# A nanobody on the acidic loops of a cupredoxin domain

The surface this nanobody covered was made almost entirely of loops, rich in acidic side chains and small polar ones, with a few hydrophobic spots among them. It belonged to a cupredoxin domain-containing protein from a Geodermatophilaceae bacterium.

Target sequence: MLVGCGGGGGEDTGGDDGEAAGTITIADFAYGEPLTVAPEALIRVVNEDSASHDVDATDGTSFNTDLLGQGEELTFNAPSEEGTYDFTCSEHPQMSGQLIVAA

Starting nanobody (VHH): QVQLVESGGGLVRPGGSLRLSCAASGSTSNLGSMGWYRQAPGKQRELVARIASEGYPRYADSVKGRFTISRDNAKNAVYLQMNSLKPEDTAVYYCNAKLRNPYATNYWGQGTQVTVSS

In silico complex, binder last:
Amino acid sequence: MLVGCGGGGGEDTGGDDGEAAGTITIADFAYGEPLTVAPEALIRVVNEDSASHDVDATDGTSFNTDLLGQGEELTFNAPSEEGTYDFTCSEHPQMSGQLIVAA
Amino acid sequence: QVQLVESGGGLVRPGGSLRLSCAASGSTSNLGSMGWYRQAPGKQRELVARIASEGYPRYADSVKGRFTISRDNAKNAVYLQMNSLKPEDTAVYYCNAKLRNPYATNYWGQGTQVTVSS
């Protein structure tokens, strides 16, 4: 699945990140500031921590990425519906982040 | 490679209980968080409960207080105790496991049917 279509969730591309609309950088057990993107936008995730982390929507349906080890990256597509999506790490439920989807 | 095998589903009346089990086999040394998802006909698969490798659970709001997730890391197994079952809990329940680096892969079981009906 090349460009955006249907590819829900955390396919691990391992590759070039040139077209992402935004990046979630995970460091110090934190996701950083909320990211605002258009519906279905491509989002890059980078893990700088030695612990493994993922990006897992707290609603349990909208997105659920693979775990990333240190220095690993992946991309996923933002939800198609506008709104605010809280997310967490499946290994570290104290971690909290927010994705804002707005046209 | 990891294989997940669920068991414990069945037919139960409202208010009843079931206990689901999921055992992981294969290359399990890097198992991370494990959990249960469910999918009813015509609906998206949704989280029911998830538990970190260190034992911290997370629950969907719809099941809090009724369901309890637990895991046995020595057996590479995760369990879901489902109490006070309602017709809305009717679904296929799927076990999920995530592996830590370097294998960064989600694994899913084949699912076990839970039917809550009078």
């Amino acid at each position: 699945m090349l460009v955006g279509c249907g590819g829900g969730g955390g396919e691990d591309t391992g590759g070039d990140d040139g077209e992402a609309a935004g990046t979630i950088t995970i460091a110090d057990f934190a996701y950083g500031e909320p990211l605002t993107v258009a519906p279905e936008a491509l989002i890059r995730v980078v893990n700088e921590d030695s612990a493994s982390h993922d990006v897992d929507a707290t609603d349990g349906t909208s997105f659920n990425t693979d775990l990333l080890g240190q220095g690993e990256e992946l991309t996923f597509n933002a939800p198609s519906e506008e709104g605010t999506y809280d997310f967490t790490c499946s290994e570290h439920p104290q971690m909290s982040g927010q994705l804002i989807v707005a046209a | 490679q990891v294989q997940l095998v669920e068991s414990g589903g069945g037919l139960v009346r409202p208010g009843g209980s079931l206990r689901l089990s999921c055992a992981a086999s294969g290359s399990t040394s890097n198992l991370g968080s494990m959990g249960w998802y469910r999918q009813a006909p015509g609906k998206q698969r949704e989280l029911v409960a998830r538990i970190a490798s260190e034992g911290y659970p997370r629950y969907a709001d719809s099941v809090k207080g009724r369901f309890t997730i637990s895991r046995d890391n020595a057996k590479n197994a995760v369990y879901l105790q489902m109490n006070s079952l309602k017709p809305e809990d009717t679904a296929v329940y799927y076990c999920n496991a995530k592996l830590r680096n370097p294998y960064a892969t989600n694994y899913w079981g084949q699912g076990t049917q839970v039917t809550v009906s009078s």

Residues are numbered sequentially along each chain, without an antibody numbering scheme. All structures and binding outcomes here were computed with a model, and none was measured.

In the starting complex, the binder's CDR1 and CDR2 met the target loop carrying Ser90, Glu91 and Pro93, with CDR2 also reaching Asp56. CDR3 lay against the target's Ser52, Asp54 and the stretch from Asn64 to Leu67. The framework joined in too: binder Tyr37 hydrogen-bonded to target Asn64, and binder Leu47 made a backbone-to-backbone hydrogen bond with target Gly60.

Each variant added one binder mutation to the baseline, meaning the best design up to that point, and was compared with it.

## The serines facing Glu91

The p.Ser33Ala variant's predicted affinity for the target decreased. In CDR1, Ser33 had rested against target Ser90 and hydrogen-bonded to it, while its backbone bonded to target Glu91. Alanine kept the packing and the backbone bond, but had no hydroxyl to offer Ser90, a likely cause of the drop. Nearby contacts were also reshuffled, with binder Arg50 replacing Arg58 in the salt bridge to target Asp56. The mutation was not kept.

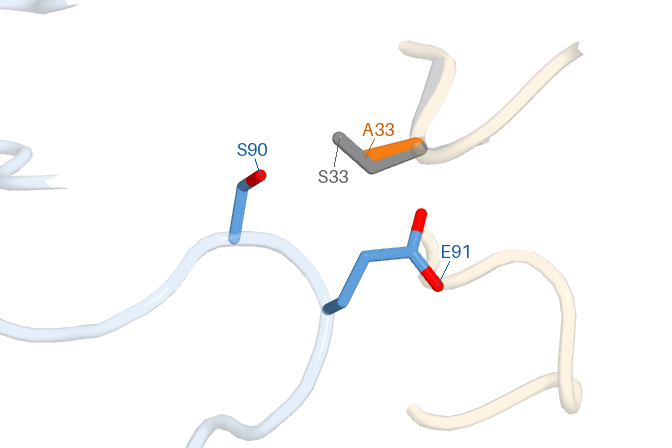
The p.Ser33Ala site beside target Ser90 and Glu91, with the old side chain in gray, the new one in orange and target residues in blue. Only one of the repeated predictions is pictured each time, with dashes for its possible hydrogen bonds; the description keeps to bonds found in a majority of the models.

The bottom line on p.Ser53Leu was poorer predicted binding. Ser53, in CDR2, had held target Glu91 with two hydrogen bonds, one from its backbone and one from its side chain. Leucine made neither and only grazed the glutamate. A hydrocarbon side chain is a poor partner for a carboxylate, and the serine stayed.

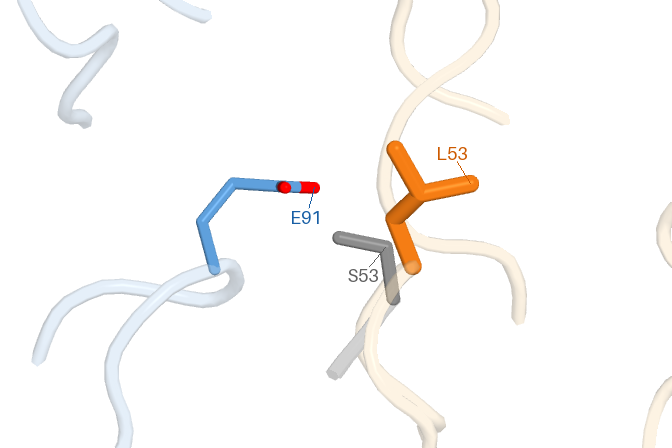
Close-up of p.Ser53Leu with target Glu91.

The p.Ser53Ala variant showed poorer binding in the model. Small as it is, alanine also lost both bonds to target Glu91, which suggested that leucine's bulk had not been the whole problem. Binder Arg100 gained a salt bridge to Glu91 and the backbone of Asn101 bonded to target Ser52, while binder Arg50 came away from target Ser90. The exchange did not pay, and the starting design remained the baseline.

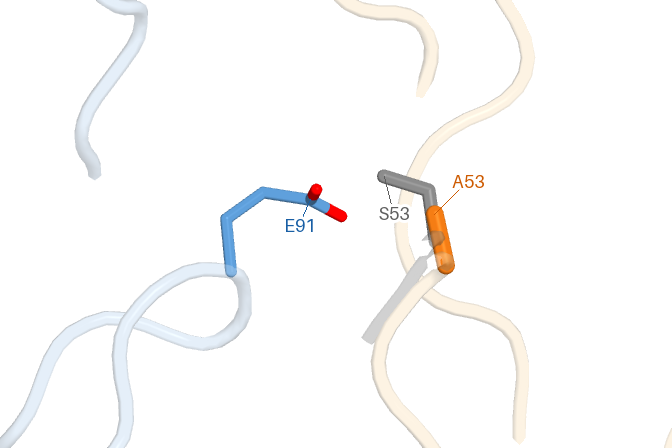
Close-up of p.Ser53Ala with target Glu91.

## CDR3 along Asp66 and Leu67

After p.Pro102Ser, predicted binding was better than the baseline's. Pro102, in CDR3, had only brushed target Glu72, and the serine sat just as lightly against Glu72 and Leu67, so direct contacts did not explain the gain. Proline restricts the backbone, and removing it may have let the loop settle more comfortably. This variant became the new baseline.

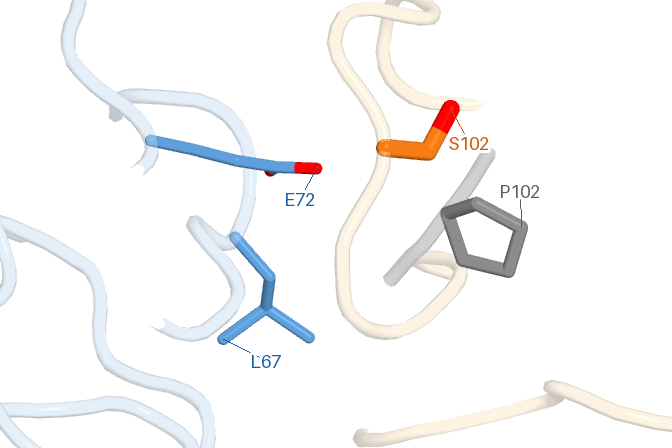
Close-up of p.Pro102Ser with target Leu67 and Glu72.

For p.Leu99Val, the model expected binding to hold. Both leucine and the shorter valine made only glancing contact with target Leu67. This CDR3 side chain apparently had little to do at the interface, so trimming it made little difference. The baseline kept its leucine.

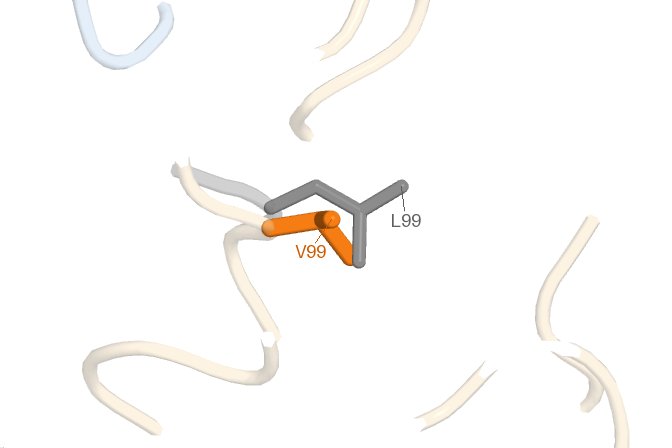
Close-up of p.Leu99Val, with no target residue near enough to be drawn.

The p.Asn106Asp variant's computed affinity decreased sharply. CDR3 residue Asn106 had hydrogen-bonded to target Asp66 in the starting design, but in the baseline carrying Ser102 it only skimmed Asn64, Thr65 and Asp66. Aspartate made a backbone hydrogen bond to Asp66, yet also brought its negative charge close to that residue's own. Since asparagine and aspartate are nearly the same shape, repulsion was the probable cause. The mutation was discarded.

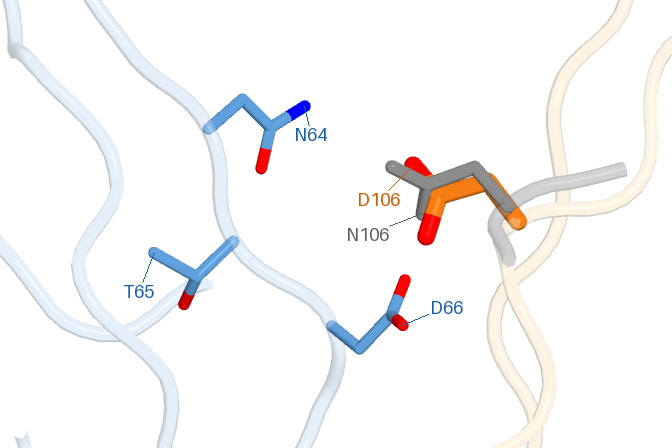
Close-up of p.Asn106Asp with target Asn64, Thr65 and Asp66.

## CDR1 and CDR2 around the Ser90 loop

When p.Ser33Ala was made on the baseline carrying Ser102, the bottom line was much poorer predicted binding. As before, alanine preserved the packing against target Ser90 and the backbone bond to Glu91, but lost the hydrogen bond to Ser90. New contacts from binder Arg50 to target Asp56, and from binder Arg58 to the backbone of target Thr58, did not compensate. Seeing a loss on two backgrounds strengthened the case for the hydroxyl, and Ser33 stayed.

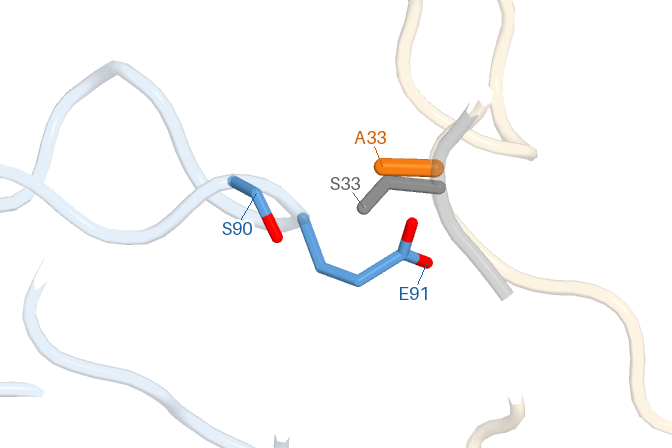
Close-up of p.Ser33Ala with target Ser90 and Glu91.

The p.Gly32Tyr variant showed far poorer modelled binding. Gly32, in CDR1, had hardly reached target Glu91, whereas tyrosine lay against Leu67 and Glu91 and hydrogen-bonded to Asp54. But the whole binder shifted. Its Ser33 lost the bonds to target Ser90 and Glu91, and its Tyr37 let go of target Asn64 to rest against Asp59 and Gly60. Accommodating the rigid ring seemed to cost more than its new contacts were worth, and it was not adopted.

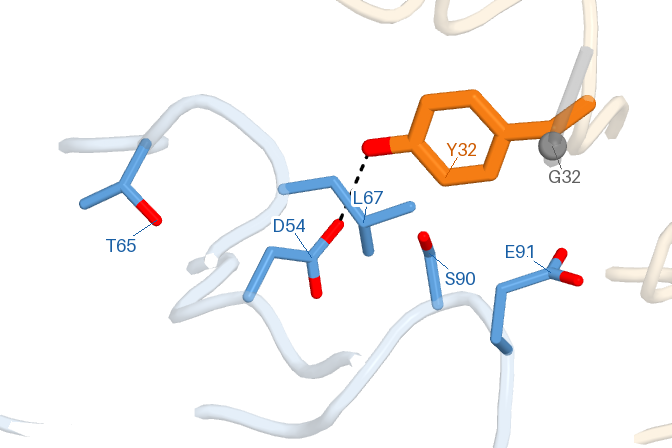
Close-up of p.Gly32Tyr with target Asp54, Thr65, Leu67, Ser90 and Glu91.

With p.Arg50Glu, binding was predicted to be worse than the baseline's. Arg50, in CDR2, had leaned on target Ser90. Glutamate did the same, but placed a negative charge near target Asp56. Although binder Lys98 gained a salt bridge to that aspartate, reversing a charge beside an acidic patch was probably the larger effect. The arginine was retained.

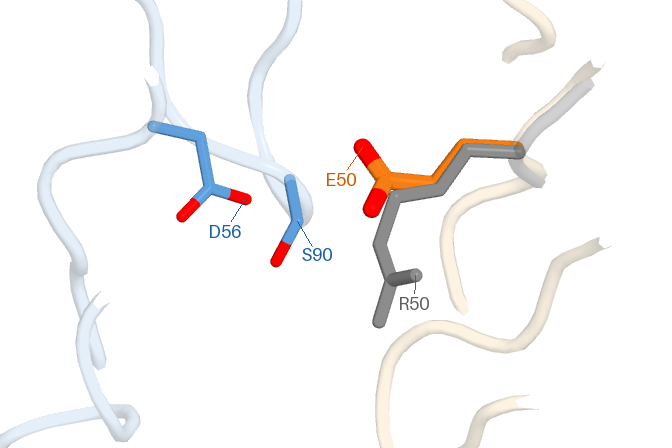
Close-up of p.Arg50Glu with target Asp56 and Ser90.

For p.Ser33Gly, the model expected binding to fall steeply. It could not place this variant on the target with confidence, so there were no new contacts to read. Glycine removes both the hydroxyl that bonded to target Ser90 and the carbon that alanine had still offered for packing. It may also loosen the backbone that bonded to Glu91. The baseline was unchanged.

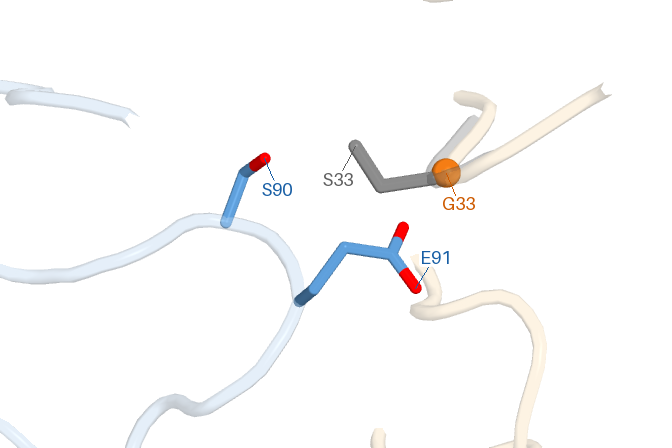
Close-up of p.Ser33Gly with target Ser90 and Glu91.

The p.Ser53Gly variant's predicted affinity decreased. In place of serine's two hydrogen bonds to target Glu91, glycine made no lasting contact at all. Binder Arg100 left target Ser52 and formed a salt bridge with Glu91. As with alanine at position 53, that bridge appeared to be an inadequate substitute, and the mutation was dropped.

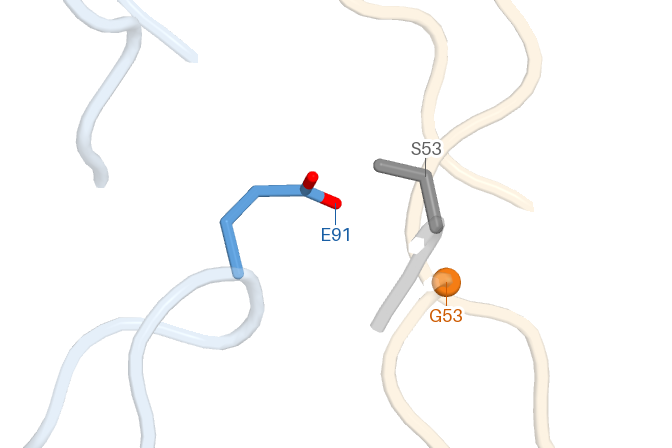
Close-up of p.Ser53Gly with target Glu91.

The bottom line on p.Ser53Asn was much poorer computed binding. Asparagine can donate hydrogen bonds, yet it reproduced neither of serine's and made only faint contact with target Glu91, against which binder Arg100 now settled. Polarity alone was evidently not enough. Together with leucine, alanine and glycine, this suggested that the site needed a short hydroxyl in just the right place, and Ser53 stayed.

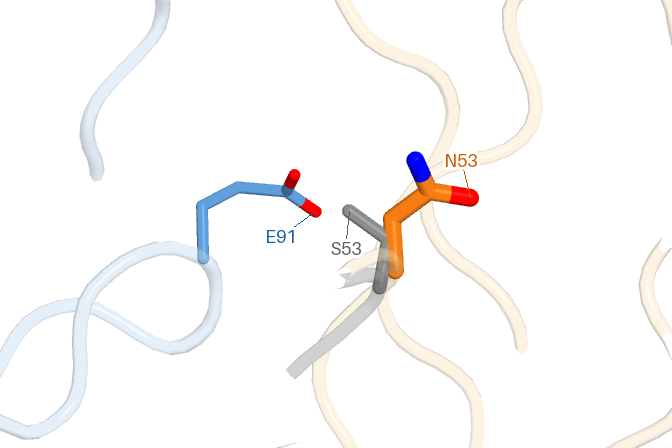
Close-up of p.Ser53Asn with target Glu91.

## The Asn64 to Leu67 stretch and the neighbouring loops

The p.Asn106Gln variant showed better predicted binding. Where the baseline's asparagine had only skimmed the target, glutamine hydrogen-bonded to both the backbone and the side chain of Asn64. It also nestled against Asp66 and bonded to it through its own backbone. One extra methylene presumably let the amide reach its partners, without the charge that aspartate had brought. This variant, carrying both Ser102 and Gln106, became the baseline.

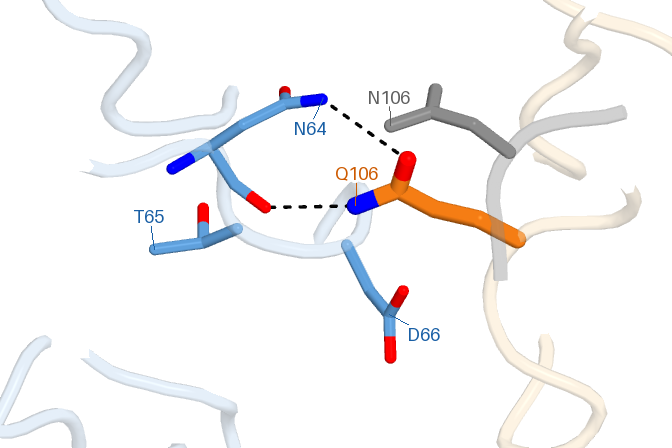
Close-up of p.Asn106Gln with target Asn64, Thr65 and Asp66.

Modelled binding after p.Lys98His was far worse than the baseline's. Lys98, in CDR3, had tied several target residues together: it formed a salt bridge with Asp54, hydrogen-bonded to Asn64 and the backbone of Thr65, and lay along Leu67. With histidine, no reliable arrangement of the complex emerged. Shorter and mostly uncharged at neutral pH, it probably could not serve all those partners. The lysine was kept.

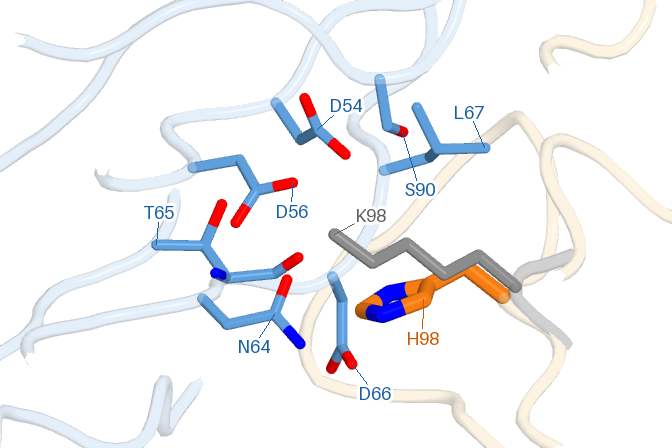
The p.Lys98His variant laid onto the earlier design's pose, with target Asp54, Asp56, Asn64 to Leu67 and Ser90.

For p.Ala52His, the model expected a large fall in binding. Ala52, in CDR2, had sat against target Glu91, right beside the hydrogen bonds made by binder Ser53. The histidine variant could not be positioned with any certainty. A plausible reading was that a space suited to a methyl group had no room for a ring, though there was no trustworthy structure to check this against. Alanine remained.

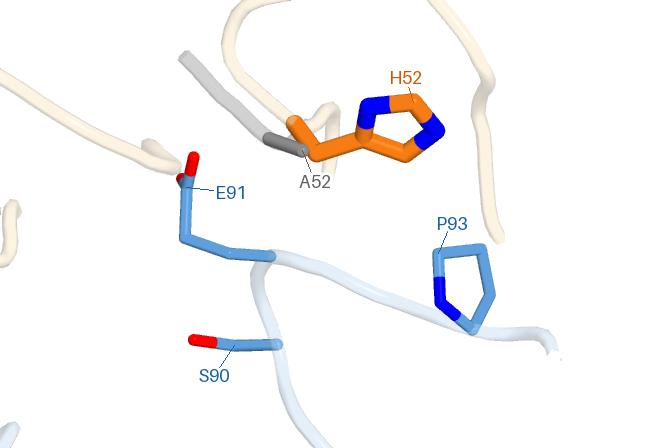
Close-up of p.Ala52His with target Ser90, Glu91 and Pro93.

The p.Thr105Asn variant's predicted affinity was maintained. Threonine and asparagine each made only marginal contact with target Asp66. Although it adjoined Gln106 in CDR3, this position seemed to contribute little, and swapping one small polar residue for another gave no reason to change the baseline.

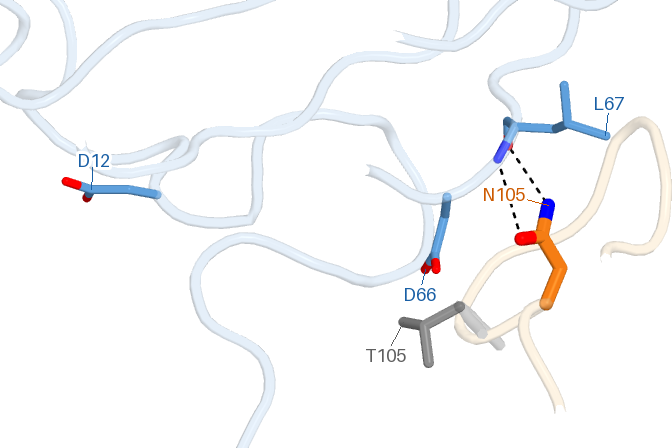
Close-up of p.Thr105Asn with target Asp12, Asp66 and Leu67.

The bottom line on p.Lys98Leu was far poorer predicted binding, and again the model found no convincing way to seat the binder. Leucine might have imitated lysine's hydrophobic contact with target Leu67, but it has nothing to offer Asp54, Asn64 or the Thr65 backbone. Both replacements thus pointed to the importance of a positive charge on a long, flexible chain. Lys98 stayed.

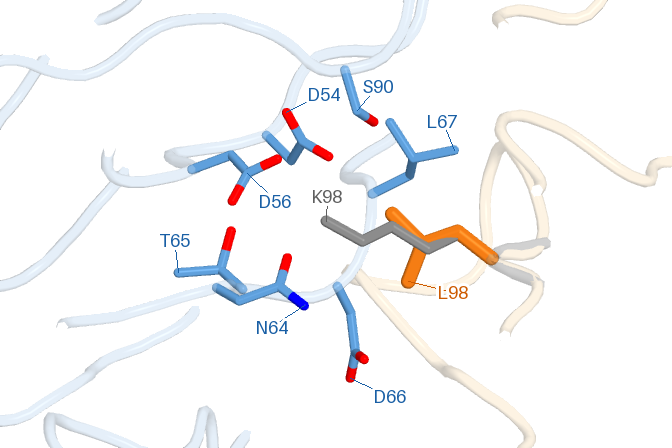
The p.Lys98Leu variant laid onto the earlier design's pose, with target Asp54, Asp56, Asn64 to Leu67 and Ser90.

The p.Gly32Arg variant showed essentially unchanged binding in the model. Arginine lay against target Leu67 and Glu91, which glycine had only brushed, and binder Ser33 gained packing against Glu91. However, the arginine formed no salt bridge, and binder Gln106 lost its backbone bond and packing with target Asp66. Gains and losses may have cancelled. A flexible side chain seemed easier to accommodate here than tyrosine's ring, but the baseline kept its glycine.

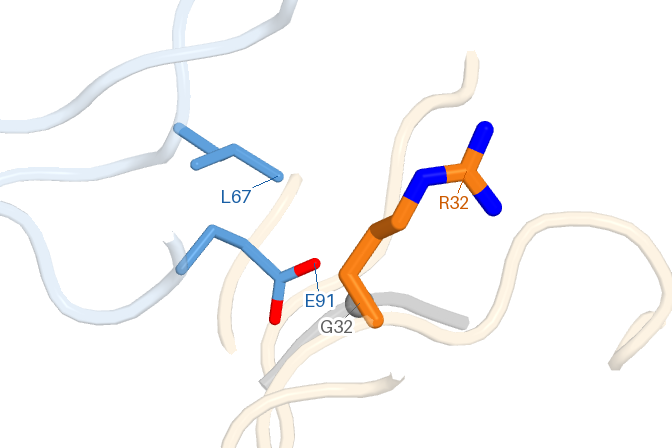
Close-up of p.Gly32Arg with target Leu67 and Glu91.

## The interface as a whole

The best design combined p.Pro102Ser and p.Asn106Gln, both in CDR3. Its predicted binding was far better than the starting nanobody's, and its interface was modelled with confidence.

Final sequence: QVQLVESGGGLVRPGGSLRLSCAASGSTSNLGSMGWYRQAPGKQRELVARIASEGYPRYADSVKGRFTISRDNAKNAVYLQMNSLKPEDTAVYYCNAKLRNSYATQYWGQGTQVTVSS

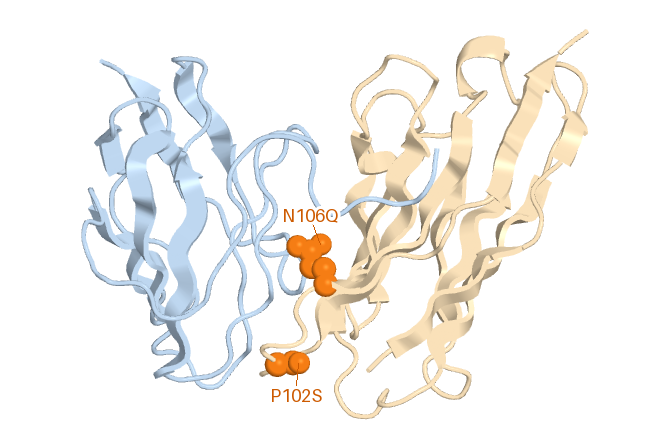
The whole final complex, with the target in pale blue, the binder in pale orange and the side chains that differ from the start as orange spheres.

The predictions favored a binder that met this acidic surface with precisely placed hydrogen-bond donors and positive charge. In CDR3, they called for lysine at position 98 to reach target Asp54, Asn64 and Thr65, and neutral glutamine at 106 to engage Asn64 and Asp66. At the target's Ser90 and Glu91, they favored serines at binder positions 33 and 53, a small residue at 52, and arginine over glutamate at 50. Serine was preferred to proline at 102, for reasons the contacts left open.

Binder Tyr37, Gln44, Leu47, Tyr56, Arg58 and Arg100 also contacted the target but were never varied, so their requirements remained unknown. Positions 99 and 105 tolerated the conservative swaps tried, and 32 tolerated arginine.

What the predictions disfavored was negative charge near the target's Asp56 or Asp66, rings at binder positions 32 and 52, and any tested replacement of Ser33, Ser53 or Lys98. New contacts were no guarantee of better predicted binding when they came at the expense of the existing hydrogen bonds.